A nanobody against the ParE toxin: substitutions in the binding loops

The target is the ParE toxin of the type II toxin-antitoxin system parDE, from Archaea.

Target sequence: MTYKAFFTPTFEKQLKQAKKKDKTLSDRLKKSIKKVCENHEAGKPLKHDLKGTRRIHLNPFVLVYSIEGETVAFHYYEHHDKAY

Starting nanobody, the first baseline, numbered sequentially along the chain: QVQLVESGGGLVQAGGSLRLACIASGRTIEDYQAAWFRQAPGKEREFVAAIDRFDILTYYGESVKGRFTISRDNAKNTVYLQMNRLKPEDTAVYFCAAARKNSPLYESPGVMDFWGQGTQVTVSS

A model of the two together, with the target as the first chain:
Amino acid sequence: MTYKAFFTPTFEKQLKQAKKKDKTLSDRLKKSIKKVCENHEAGKPLKHDLKGTRRIHLNPFVLVYSIEGETVAFHYYEHHDKAY
Amino acid sequence: QVQLVESGGGLVQAGGSLRLACIASGRTIEDYQAAWFRQAPGKEREFVAAIDRFDILTYYGESVKGRFTISRDNAKNTVYLQMNRLKPEDTAVYFCAAARKNSPLYESPGVMDFWGQGTQVTVSS
């Protein structure tokens, strides 16, 4: 079963910027979004996150998402070096 | 602010195919989540298909999954619905719709901001 997607305002801005400036990253993000919506457990849970937040690696980036019912909320991506 | 005009409807025999087009004007359709709905006489408007505003995900109503394909061509400012293996129960007026927000509630007519006038599709046995 394919999950529905919600893109936060932050993530929408990032998608628009990637589409303009980095087609390779844009294409990789699209593939990861599709993969997560087909299998929401493809990413790993974030440590200490009680809201079911997950991440999937897009080296050198990490895509952060969460799941609410049958909807996947995509929050943002960031360079993994900036993730503390 | 965007205007939507559907075309490509008509009469077709069961098992046949049609391709509907939804031509946008006033603004580029690229900025919108696009969808097709249909309505048969005496029935509620039914979700058919949607494509998100980033062209990443497509969604289909259960009755059309595997037979219909939504797509868009931003260069032509057009959204398409390819309808294959048509059945008499696909007979309806088909409406193009667009929404500014990328909403997981794409199956609800209430999230759509703009609508076309509709195009009739009639499938005979």

Every structure and every binding outcome in this document is a computational prediction, not a laboratory measurement.

The first mutant carries one substitution in CDR2, tyrosine 59 to methionine. It is less likely to bind than the baseline, by the model, and the baseline stands. In the baseline, the side chain of Tyr59 hydrogen-bonds to the backbone of the target's Ala5. Met59 is not placed with any confidence. A likely reason is that methionine's side chain has no group suited to replacing that hydrogen bond.

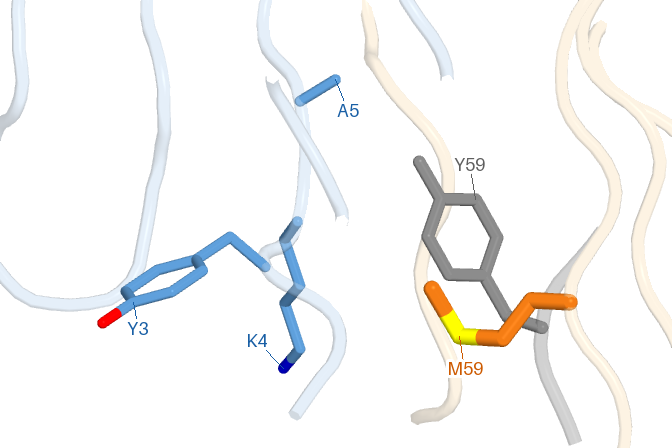
Tyrosine 59 to methionine, with the old side chain in gray, the new one in orange and the target's Tyr3, Lys4 and Ala5 in blue. In every panel, a dashed line is a polar contact in that particular model; the description keeps to bonds found in a majority of the models.

The next substitution, also in CDR2, is isoleucine 56 to valine. By the model, this mutant is less likely to bind, so Ile56 is kept. Ile56 packs against the target's Phe7, Lys30, Ile33 and Lys34, whereas Val56 reaches only Lys30 and Ile33. In CDR3, Asn102 also loses Phe7, and Pro104 loses Phe6 and Thr71. Valine is equally nonpolar but one carbon smaller, which probably leaves this patch less well filled.

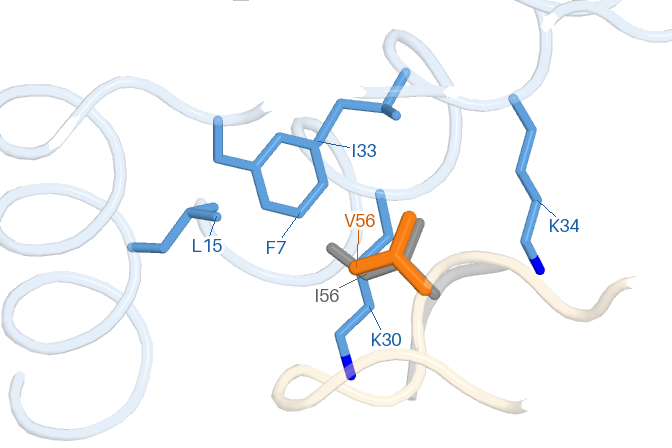
Isoleucine 56 to valine, beside the target's Phe7, Leu15, Lys30, Ile33 and Lys34.

In CDR3, tyrosine 106 is changed to phenylalanine. The mutant is more likely to bind, by the model, and Phe106 becomes part of the baseline. Both residues pack on the target's Lys4. Around them, the binder's Tyr59 now packs on Lys4 too, and its Glu107 forms a salt bridge with that lysine, while Asn102 loses Phe7. Perhaps phenylalanine helps because it keeps the aromatic ring and drops a hydroxyl that had no partner on the target.

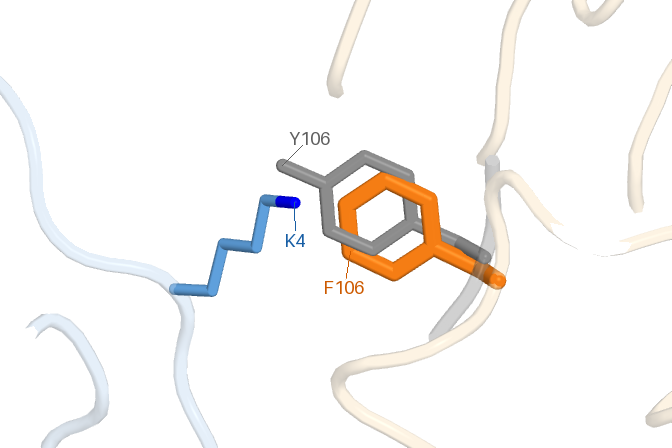
Tyrosine 106 to phenylalanine, beside the target's Lys4.

Two CDR2 substitutions come together in the following mutant: phenylalanine 54 to asparagine and tyrosine 59 to arginine. The model makes it far less likely to bind than the baseline, which is unchanged. Phe54 had packed on the target's Phe7, Glu12, Leu15 and Lys16; Tyr59 had packed on Lys4 and bonded to the backbone of Ala5. Neither new side chain is placed confidently. Small, polar asparagine is probably a poor stand-in for a large aromatic ring, but the pair cannot be separated here.

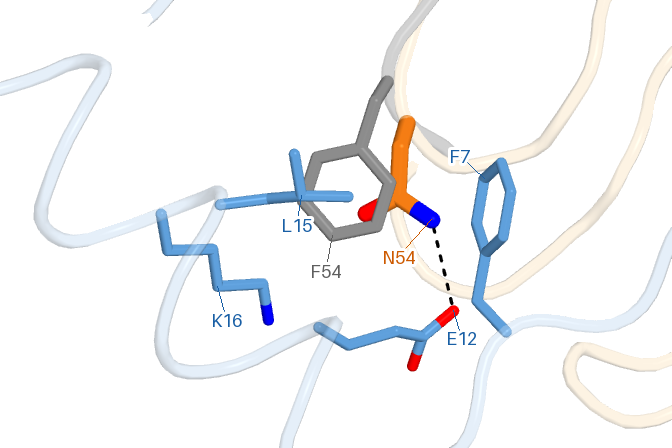
Phenylalanine 54 to asparagine, beside the target's Phe7, Glu12, Leu15 and Lys16.

Aspartate 52 to threonine, another CDR2 substitution, is tried alone. This mutant is less likely to bind, by the model, and Asp52 stays. The aspartate itself only grazes the target's Phe7, and Thr52 makes no lasting contact. The larger changes are in its neighbors: Phe54 loses Phe7 and Glu12, and Ile56 loses Lys34, although Tyr59 gains a hydrogen bond to the backbone of Tyr3 and Asn102 gains Phe7. The cost may therefore be indirect, passed on through the rest of the loop.

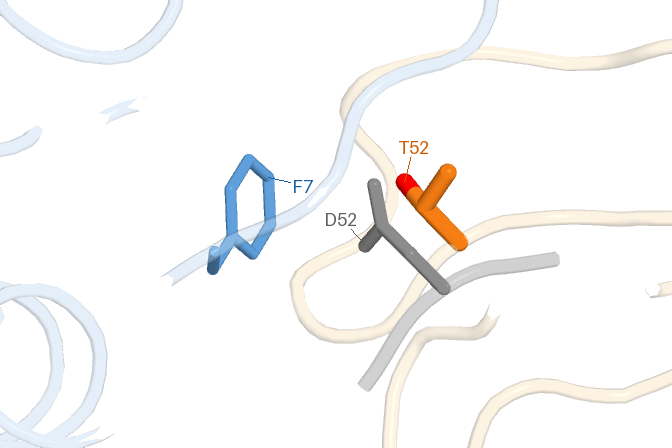
Aspartate 52 to threonine, beside the target's Phe7.

Another double mutant joins tyrosine 59 to phenylalanine in CDR2 with asparagine 102 to aspartate in CDR3. It is less likely to bind, by the model, and neither substitution is kept. Phe59 packs on the target's Thr2, Tyr3 and Lys4 but gives up the hydrogen bond to Ala5. Asn102 had brushed Phe7 and Glu12; Asp102 has no steady contact. Pro104 gains a hydrogen bond from its own backbone to Lys4. The missing tyrosine hydroxyl may matter, though this pair alone does not show which substitution is responsible.

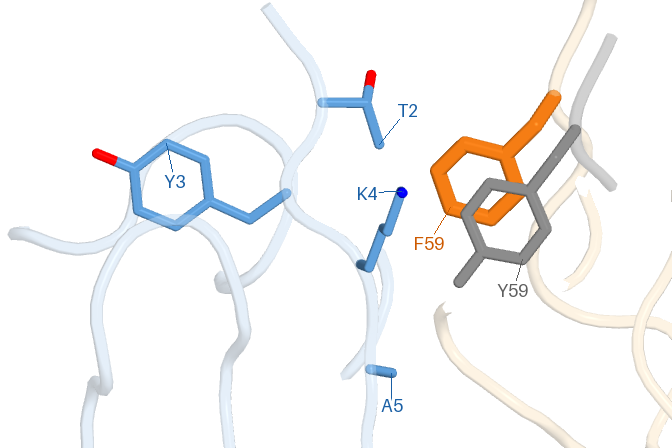
Tyrosine 59 to phenylalanine, beside the target's Thr2, Tyr3, Lys4 and Ala5.

Position 106 is revisited with phenylalanine 106 to aspartate. The mutant is far less likely to bind, by the model, and the baseline keeps its phenylalanine. Where Phe106 packs on the target's Lys4, Asp106 hardly meets it, even though their charges are opposite. Asn102 gains a hydrogen bond to Glu12. It seems that a short acidic side chain does not make up for the lost aromatic packing.

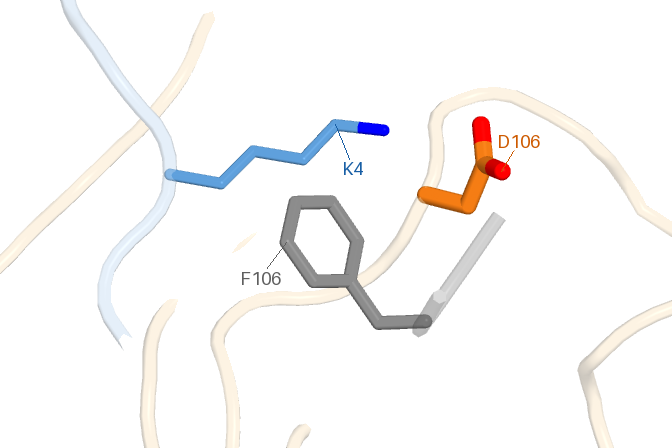
Phenylalanine 106 to aspartate, beside the target's Lys4.

The next pair is leucine 57 to methionine in CDR2 and lysine 101 to arginine in CDR3. This mutant is more likely to bind, by the model, and both substitutions enter the baseline. Leu57 packs on the target's Ala5, Ile33, Lys34 and Cys37; Met57 keeps the last three and loses Ala5. Neither Lys101 nor Arg101 has a steady contact with the target. These contacts do not explain the gain, and it cannot be assigned to either substitution.

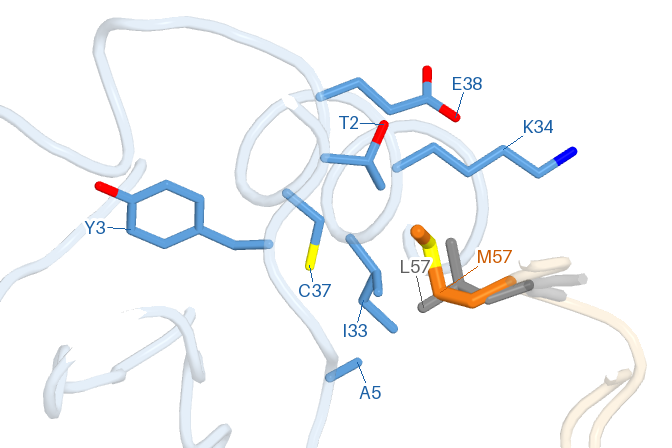
Leucine 57 to methionine, beside target residues that include Ala5, Ile33, Lys34 and Cys37.

Asparagine 102 to aspartate now appears by itself. The mutant is less likely to bind, by the model, so Asn102 remains. The asparagine lightly touches the target's Phe6, Phe7 and Glu12. Asp102 instead sits close to Glu12, and since both are negatively charged, repulsion is a reasonable explanation.

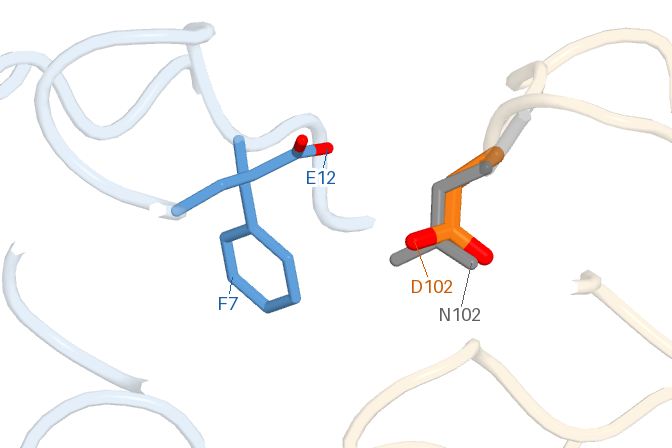
Asparagine 102 to aspartate, beside the target's Phe7 and Glu12.

Isoleucine 56 to arginine is combined with asparagine 102 to proline. By the model, the result is far less likely to bind, and the baseline does not change. Ile56 now packs on the target's Phe7, Leu15, Lys30, Ile33 and Lys34, but the model gives no dependable position for Arg56 or Pro102. Arginine brings a positive charge to a site that holds two lysines and several nonpolar side chains, which probably suits it badly. How much Pro102 contributes is unknown.

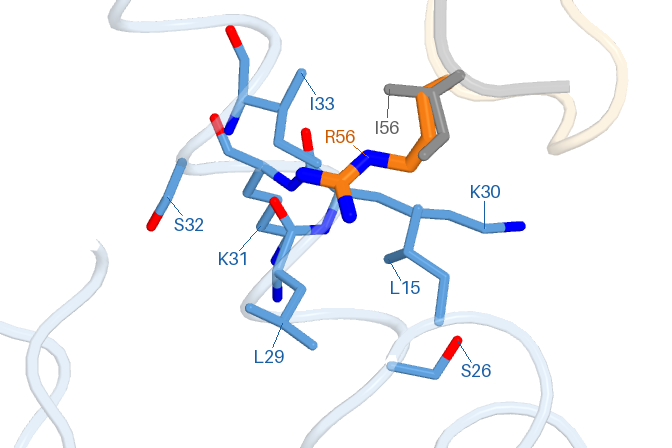
Isoleucine 56 to arginine, laid onto the earlier design's pose, with target residues that include Leu15, Lys30 and Ile33.

Two substitutions already seen, isoleucine 56 to valine and asparagine 102 to aspartate, are now made together. This mutant is far less likely to bind than the baseline, by the model, and neither is adopted. Val56 keeps the target's Lys30 and Ile33 but loses Phe7, Leu15 and Lys34. Asp102 again lies near Glu12, a residue of like charge, and Pro104 loses Lys4. Poorer nonpolar packing and charge repulsion may both contribute, in line with the outcome of each substitution alone.

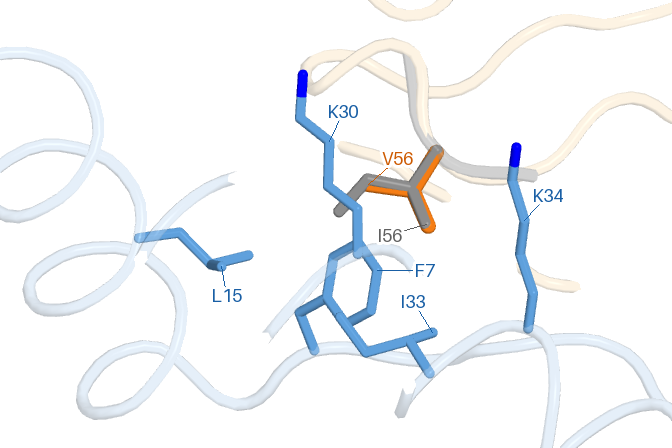
Isoleucine 56 to valine, in the mutant that also carries Asp102, beside the target's Phe7, Leu15, Lys30, Ile33 and Lys34.

Phenylalanine is replaced by tyrosine at two positions at once, 54 in CDR2 and 106 in CDR3. The mutant is about as likely to bind as the baseline, by the model, and the baseline is left as it is. Tyr54 keeps all of Phe54's packing and adds a hydrogen bond to the target's Glu12. Tyr106 still packs on Lys4 and its side chain bonds to the backbone of Ala5. Asn102 also gains contacts with Phe6, Phe7 and Glu12, but Ile56 loses Phe7 and Pro104 loses Lys4. These gains and losses may roughly cancel.

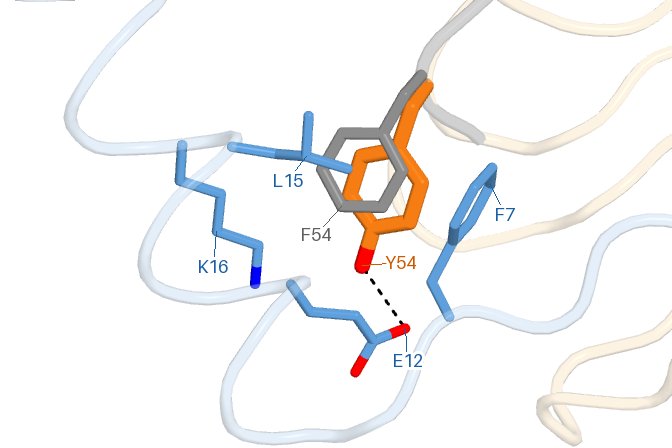
Phenylalanine 54 to tyrosine, beside the target's Phe7, Glu12, Leu15 and Lys16.

Proline 104 to isoleucine is a single substitution in CDR3. It makes the mutant more likely to bind, by the model, and Ile104 joins the baseline. Pro104 packs on the target's Lys4 and Thr71. Ile104 holds both, adds Phe6, and forms a hydrogen bond from its own backbone to Lys4. Its larger nonpolar side chain probably covers this patch better.

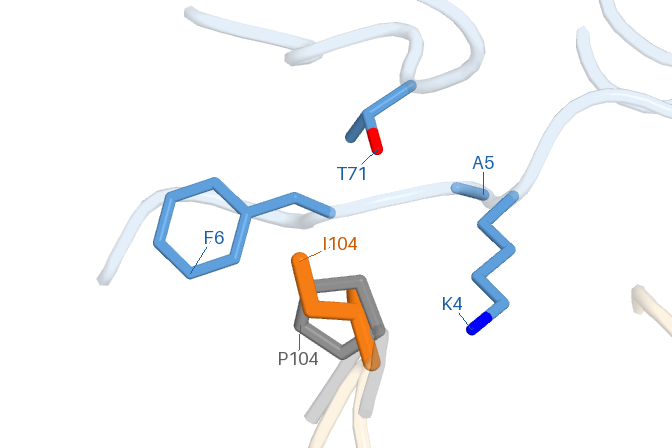
Proline 104 to isoleucine, beside the target's Lys4, Ala5, Phe6 and Thr71.

The following mutant combines glutamate 30 to methionine in CDR1 with phenylalanine 54 to glutamate in CDR2. It is far less likely to bind, by the model, and the baseline stands. Glu30 forms a salt bridge with the target's Lys19, which Met30 only skims. Glu54 still packs on Phe7 but loses Leu15 and Lys16 and lies near Glu12, while Ile104 loses Phe6. A lost charge pair and a new like-charge contact both look unfavorable, but their shares cannot be told apart.

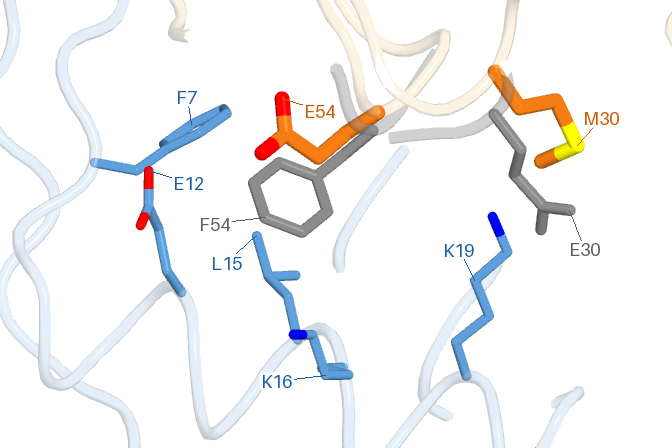
Glutamate 30 to methionine and phenylalanine 54 to glutamate, beside the target's Phe7, Glu12, Leu15, Lys16 and Lys19.

Isoleucine 56 to arginine returns, this time with phenylalanine 106 to tyrosine. By the model, this mutant is far less likely to bind, and both original residues stay. Ile56 had packed on the target's Phe7, Leu15, Lys30 and Ile33, and Phe106 on Lys4. Neither replacement has a reliable position. Arginine's positive charge beside Lys30 is again a plausible cause, though the two substitutions were not separated.

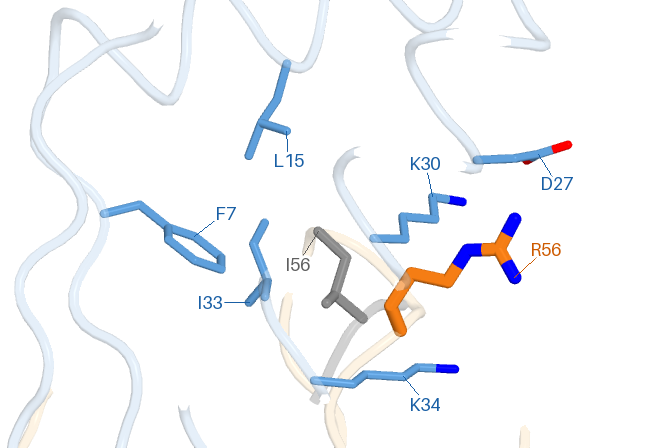
Isoleucine 56 to arginine, laid onto the earlier design's pose, with target residues that include Phe7, Leu15, Lys30 and Ile33.

In CDR1, aspartate 31 is changed to glutamate. The mutant is about as likely to bind as the baseline, by the model, so Asp31 is retained. Asp31 has no steady contact with the target, and Glu31 does no more than graze Lys16. The substitution keeps the negative charge and adds little contact, which fits the small effect.

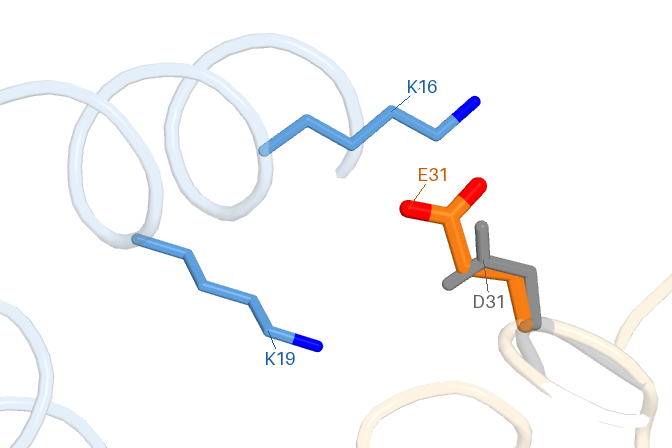
Aspartate 31 to glutamate, beside the target's Lys16 and Lys19.

The best design overall is therefore the baseline that carries Phe106, Met57, Arg101 and Ile104. By the model, it is far more likely to bind than the starting nanobody.

Final nanobody: QVQLVESGGGLVQAGGSLRLACIASGRTIEDYQAAWFRQAPGKEREFVAAIDRFDIMTYYGESVKGRFTISRDNAKNTVYLQMNRLKPEDTAVYFCAAARRNSILFESPGVMDFWGQGTQVTVSS

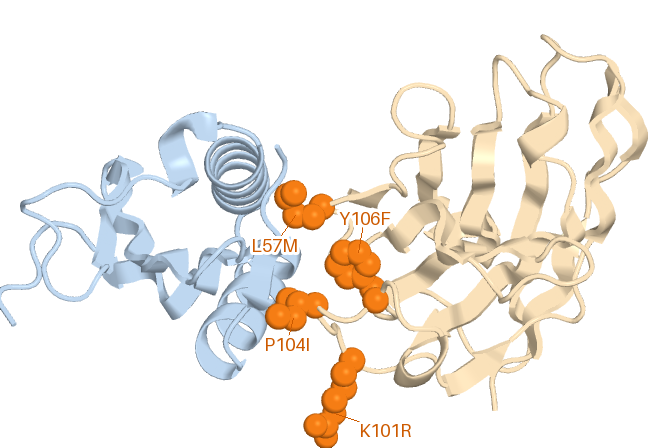
The whole final complex, with the target in pale blue, the nanobody in pale orange and the side chains that differ from the start as orange spheres.

What this target wants, as far as the predictions go, is a nonpolar and aromatic core with well-placed charges around it. Position 56 favors isoleucine, which packs among Phe7, Leu15, Lys30 and Ile33: valine falls short, and both mutants with arginine fare much worse. Position 54 favors a large aromatic ring. Tyrosine appears tolerated, while asparagine and glutamate appear only in mutants that do much worse, each beside a second substitution. Position 57 accepts methionine against Ile33, Lys34 and Cys37, although its benefit was never separated from that of Arg101.

Around the target's Lys4, the predictions favor phenylalanine at 106 and isoleucine at 104, and they speak strongly against aspartate at 106. Tyrosine is favored at 59, where its side chain can bond to the backbone of Ala5; every replacement there does worse, though only methionine was tested alone.

Charge needs matching to its neighbors. Glu30 pairs with Lys19, Glu107 with Lys4, and Arg53 with Glu12, although Arg53 and Glu107 were never varied and Glu30 was changed only alongside Phe54. Asp52 is worth keeping despite its slight contact. The predictions advise against a negative charge at 102, near Glu12, and against a positive one at 56, near Lys30.